Engineer: The target is a DUF4314 domain-containing protein: MRLPTDKELEMLRKRYQLGTLVVLDSMEDRQAPPPGTQGIVMGVDDMGSIMVRWENKSTLSLIPGVDSFHTETDGMENVRRDILQIRETGRTNMFDLPQVKAIAREMKCTALLAFLKKNQRKYIHFIFTGKF

The starting design is a 75-residue minibinder: SRAVRQELIEIVALMMQAETEEEFNAQAQKVLKSPKLRALVKELLKDPSVRWSVFGSTSPKEQLINSFAREIRNS

Where do they meet?

Analyst: The binder's first helix lies against target residues Arg121, Ile124, His125 and Phe128 and reaches Phe95. Its fourth and fifth helices meet the target loop carrying Asn93, Phe95 and Asp96. Residues mentioned here from Arg87 upward are the target's, and lower numbers are the binder's. All structures and outcomes are computed predictions, not experimental measurements.

Engineer: What happens with Glu62 to Ser plus Ile65 to Phe, in helix 5?

Analyst: A large predicted gain, and this variant becomes the incumbent. Glu62 puts a negative charge beside the target's Asp96. Ser62 removes it and adds hydrogen bonds to Thr92, Asp96 and the Asn93 backbone. Phe65 keeps isoleucine's contacts with Asn93 and Phe95, but not Asp96. Relieved repulsion plausibly helps, though the swaps come together and neither can take the credit alone.

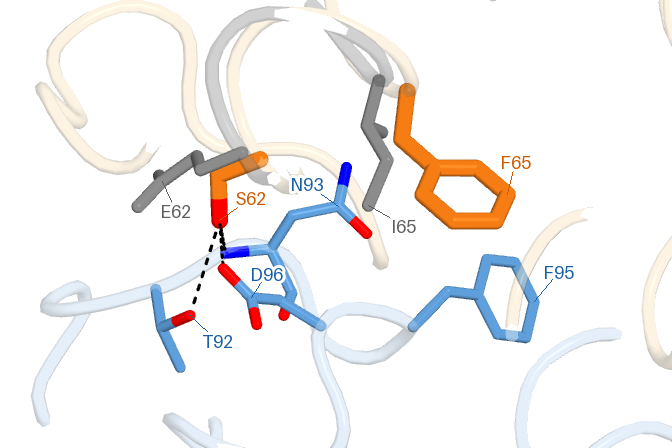
Glu62 to Ser and Ile65 to Phe, with old side chains gray, new ones orange, and target Thr92, Asn93, Phe95 and Asp96 blue. Each close-up shows one of several predicted models, with close polar atoms joined by dashes; the discussion ignores those that don't recur across predictions.

Engineer: And Ser62 to Met?

Analyst: It is strongly disfavored by the calculation, so serine stays. Methionine rests against Asn93 and Asp96 but loses serine's hydrogen bonds. Since it is also uncharged, removing the acid seems insufficient: this loop appears to suit a small polar partner.

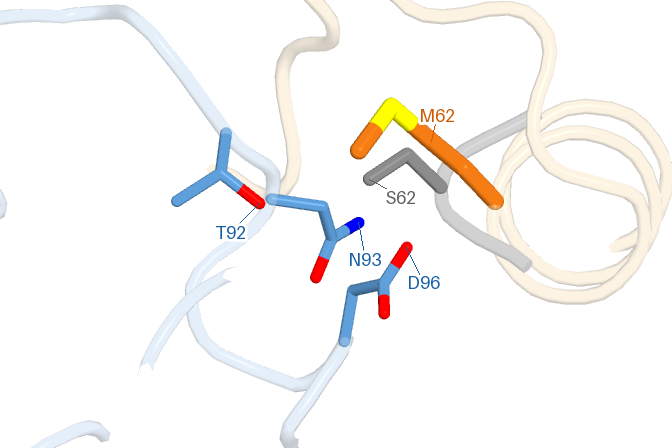
Ser62 to Met beside target Thr92, Asn93 and Asp96.

Engineer: What about Ile9 to Met, in helix 1?

Analyst: That variant is predicted to bind far worse. Ile9 sits against Arg121, Ile124 and His125, while methionine trades Arg121 for Phe128. Elsewhere, binder Trp52 loses its contacts with Met94 and Ile127. A branched, less flexible side chain may fit this helical surface better.

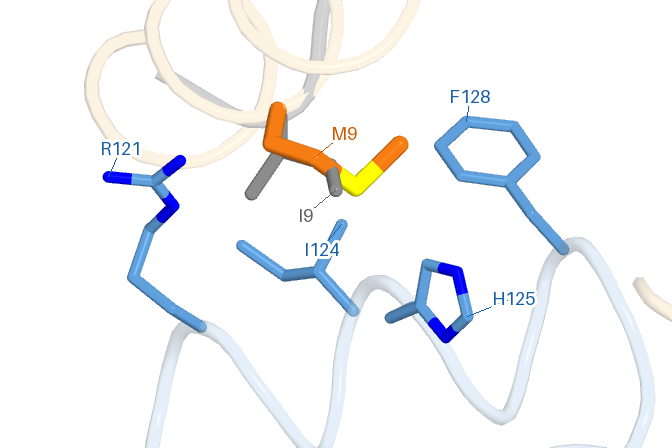
Ile9 to Met with target Arg121, Ile124, His125 and Phe128.

Engineer: Further along that helix, how does Met16 to Val fare?

Analyst: It gives a predicted loss. Methionine reaches Phe95, Leu97, Gln120, Tyr123 and Ile124, whereas valine retains only Phe95 and Leu97. Valine is probably too short to span this largely hydrophobic patch between the target's loop and helix.

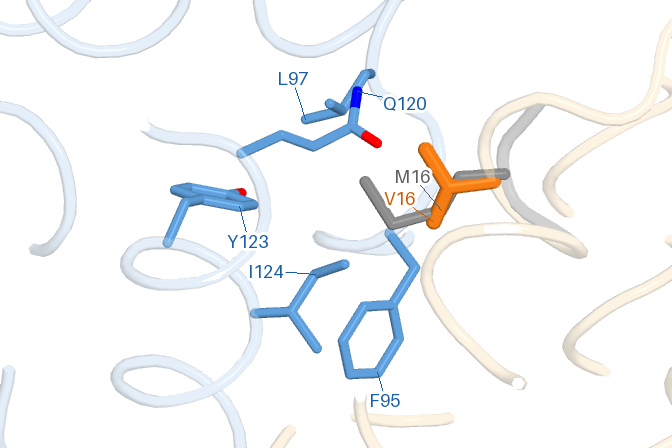
Met16 to Val among target Phe95, Leu97, Gln120, Tyr123 and Ile124.

Engineer: What does Ser57 to Gly do, in the loop after helix 4?

Analyst: It is favored by the calculation and joins the incumbent. Serine only grazes Arg91, and glycine lightly brushes Arg91, Thr92 and Asn93. The larger changes are nearby: the backbone hydrogen bond with Met94 passes from binder Trp52 to Ser53, and Trp52 leaves Phe95 to hydrogen-bond with the Arg87 backbone. Glycine's conformational freedom may let this segment settle differently.

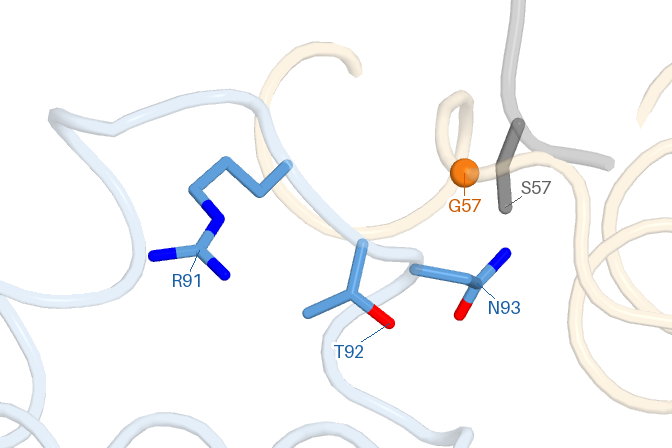
Ser57 to Gly near target Arg91, Thr92 and Asn93.

Engineer: How about Ile9 to Phe together with Ser62 to Arg?

Analyst: A large predicted loss. The model cannot place this variant reliably, so there are no new contacts to interpret. Bulkier residues might disrupt Ile9's fit against the target helix, Ser62's hydrogen bonds to the loop, or both.

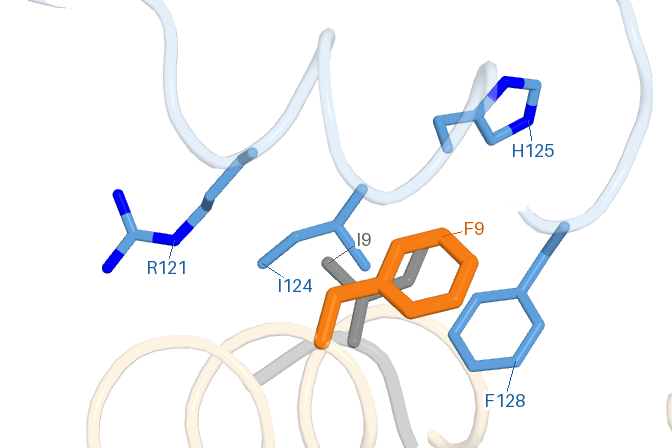
Ile9 to Phe with target Arg121, Ile124, His125 and Phe128.

Engineer: And Gln17 to Ile, in helix 1?

Analyst: Predicted binding is about the same, and the incumbent stays. Glutamine hydrogen-bonds to Gln120, which isoleucine hardly reaches. That bond seems dispensable, perhaps because water can satisfy the same groups.

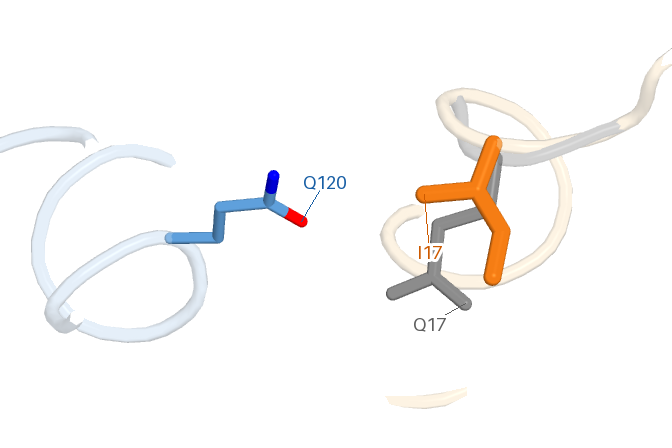
Gln17 to Ile beside target Gln120.

Engineer: What comes of Glu10 to Lys in helix 1, with Trp52 to Asp in helix 4?

Analyst: The calculation has no real preference. Lys10 still touches Arg121 but cannot keep glutamate's salt bridge. Asp52 remains against Arg87, giving up tryptophan's hydrogen bond there and its contact with Glu88. The contacts do not explain why these losses cost so little.

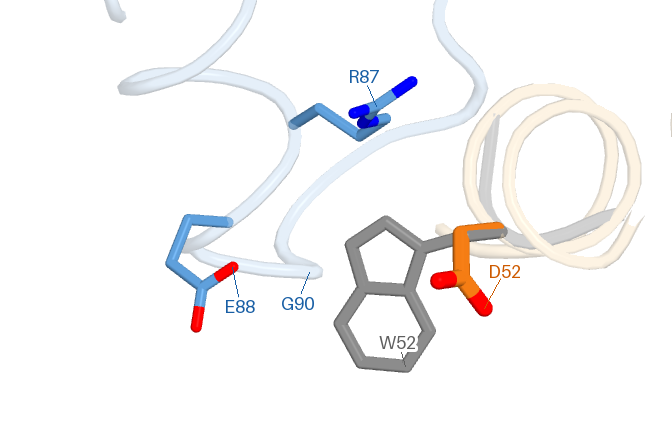
Trp52 to Asp near target Arg87, Glu88 and Gly90.

Engineer: What about Asn66 to Thr, in helix 5?

Analyst: There is no clear predicted gain or loss. Asparagine's hydrogen bond to Asn93 gives way to a glancing touch from the shorter threonine. Other binder residues also engage Asn93, which may make this bond redundant.

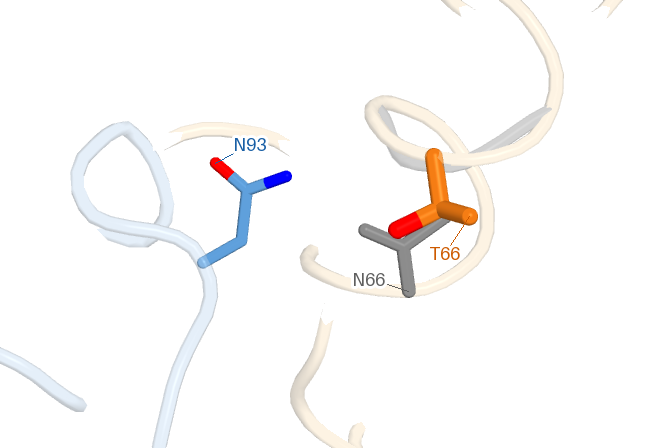
Asn66 to Thr beside target Asn93.

Engineer: How does Glu10 to Tyr do alongside Gly56 to His?

Analyst: It is predicted to bind about as well as the incumbent. Tyr10 lies against Arg121 without the salt bridge. In the binder's loop, His56 preserves glycine's backbone hydrogen bond with Asn93 and adds contact with Gly90 and Thr92. There appears to be room for a side chain here.

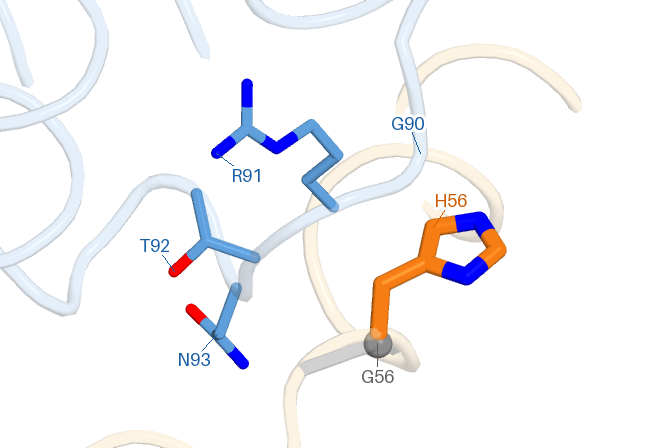
Gly56 to His with target Gly90, Arg91, Thr92 and Asn93.

Engineer: And Ser53 to Ala, in helix 4?

Analyst: The prediction hardly moves. Alanine keeps both the packing and the backbone hydrogen bond with Met94, and also touches Arg87. A bond between backbones needs no serine hydroxyl, which probably explains the tolerance.

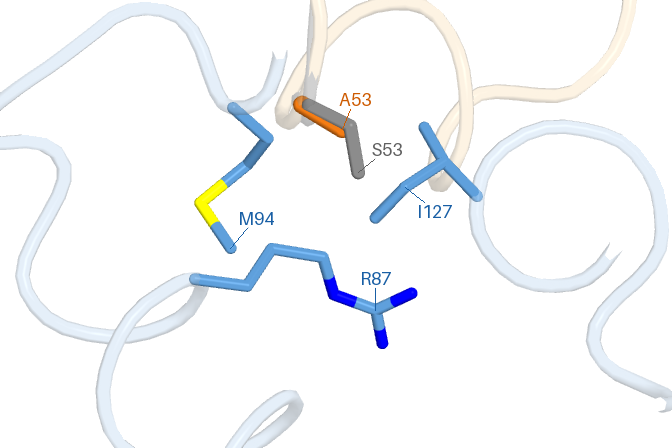
Ser53 to Ala near target Arg87, Met94 and Ile127.

Engineer: What if Ser53 to Ala is paired with Leu8 to Tyr?

Analyst: That variant is about as likely to bind as the incumbent, by the model. Ala53 behaves as it does alone, and Tyr8 in helix 1 meets Phe128 as leucine does. The larger ring finds no additional partner.

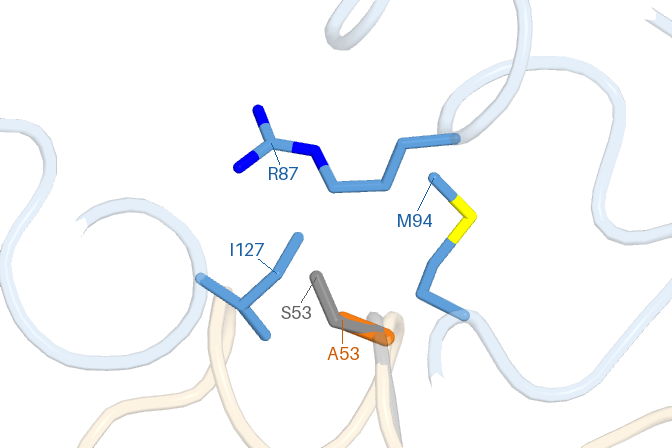
Ser53 to Ala in the paired variant, with target Arg87, Met94 and Ile127.

Engineer: What does Ala13 to Glu do, in helix 1?

Analyst: It leaves predicted binding essentially unchanged. Alanine only skims Gln120 and Ile124, while glutamate contacts Ile124 and forms a salt bridge with Arg121. The cost of drawing charged groups out of water may offset their attraction.

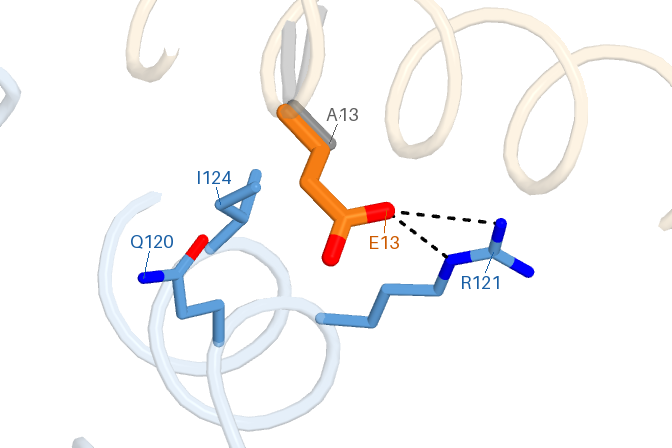
Ala13 to Glu beside target Gln120, Arg121 and Ile124.

Engineer: And Ala13 to Leu?

Analyst: It is neither favored nor disfavored by the calculation. Leucine fills out against Gln120, Arg121 and Ile124, while binder Gln17 loses its hydrogen bond to Gln120. Position 13 seems to accept larger residues without needing them.

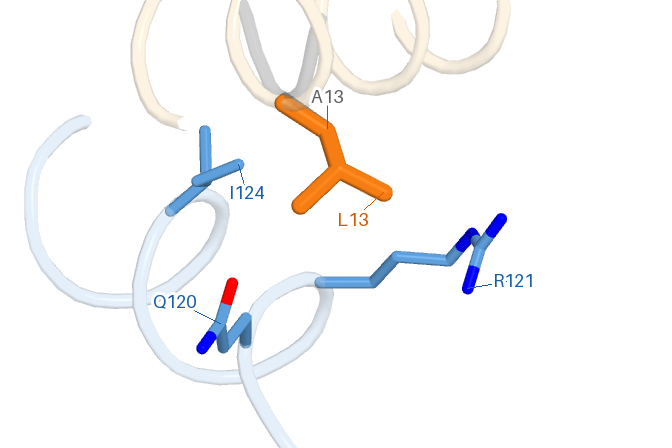
Ala13 to Leu beside target Gln120, Arg121 and Ile124.

Engineer: In the same helix, what about Arg5 to Tyr with Glu10 to Leu?

Analyst: The pair comes out about level in the prediction. Tyr5 keeps arginine's contact with His125 and adds a hydrogen bond, while Leu10 loses the salt bridge and scarcely meets Arg121. The effects could cancel, or both could be small.

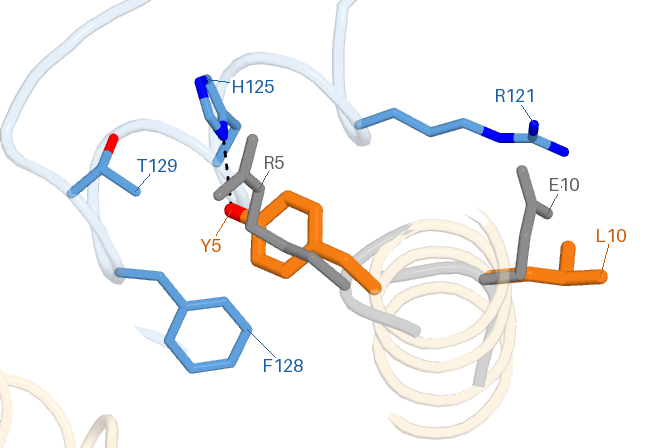
Arg5 to Tyr and Glu10 to Leu with target Arg121, His125, Phe128 and Thr129.

Engineer: How does Ala13 to Gln fare with Val50 to Tyr?

Analyst: Modelled binding stays much the same. Gln13 hydrogen-bonds to Gln120 and Arg121. In helix 4, Tyr50 extends valine's contact with Phe128 to Phe95 and Ile127, but binder Val12 loses touch with Phe128. The packing may simply be redistributed.

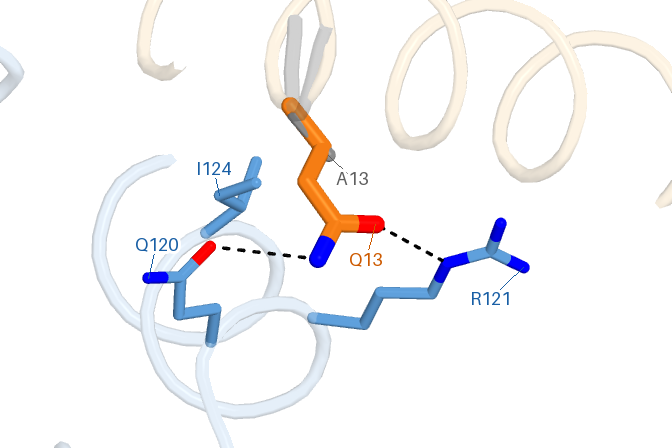
Ala13 to Gln near target Gln120, Arg121 and Ile124.

Engineer: And Glu10 to Asp with Trp52 to Lys?

Analyst: No appreciable change is predicted. Asp10 keeps the salt bridge to Arg121 with less packing. Lys52 stays against Arg87 and Glu88, exchanging tryptophan's hydrogen bond for a salt bridge with Glu88. Matching these charges brings no evident advantage.

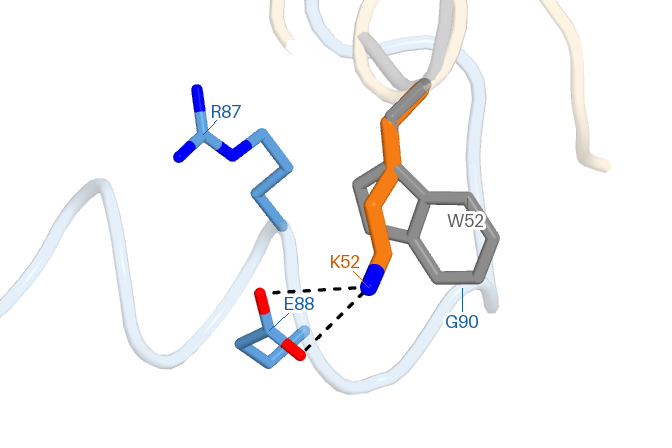
Trp52 to Lys near target Arg87, Glu88 and Gly90.

Engineer: Which design is best overall?

Analyst: The incumbent carrying Ser57 to Gly, Glu62 to Ser and Ile65 to Phe. It is predicted to bind far better than the start, with a confidently modelled interface.

Its sequence is: SRAVRQELIEIVALMMQAETEEEFNAQAQKVLKSPKLRALVKELLKDPSVRWSVFGGTSPKSQLFNSFAREIRNS

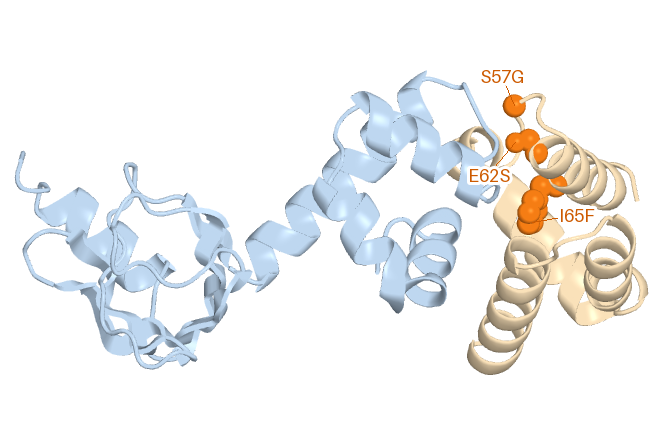
The whole final complex, with the target pale blue, the binder pale orange, and side chains that differ from the start as orange spheres.

Engineer: So what does this target want from a binder?

Analyst: The predictions favor fitted hydrophobic packing beside a hydrogen-bonded loop. In the binder's first helix, they prefer branched Ile9 against Arg121, Ile124 and His125, and long Met16 reaching from Phe95 and Leu97 to Tyr123 and Ile124. Leu8, Val12, Leu44 and Val50 cover the target's Phe128.

At the target loop, they favor small, polar Ser62 beside Thr92, Asn93 and Asp96, and flexible Gly57 near the backbone bonds to Asn93 and Met94. Phe65 lies against Phe95, although its separate contribution is unknown.

They argue against methionine at 9 or 62, shortening Met16 to valine, combining bulky residues at 9 and 62, and probably an acid beside Asp96. Positions 10, 13 and 52 tolerate varied chemistry, but the variants with extra contacts or salt bridges there bring no clear predicted gain.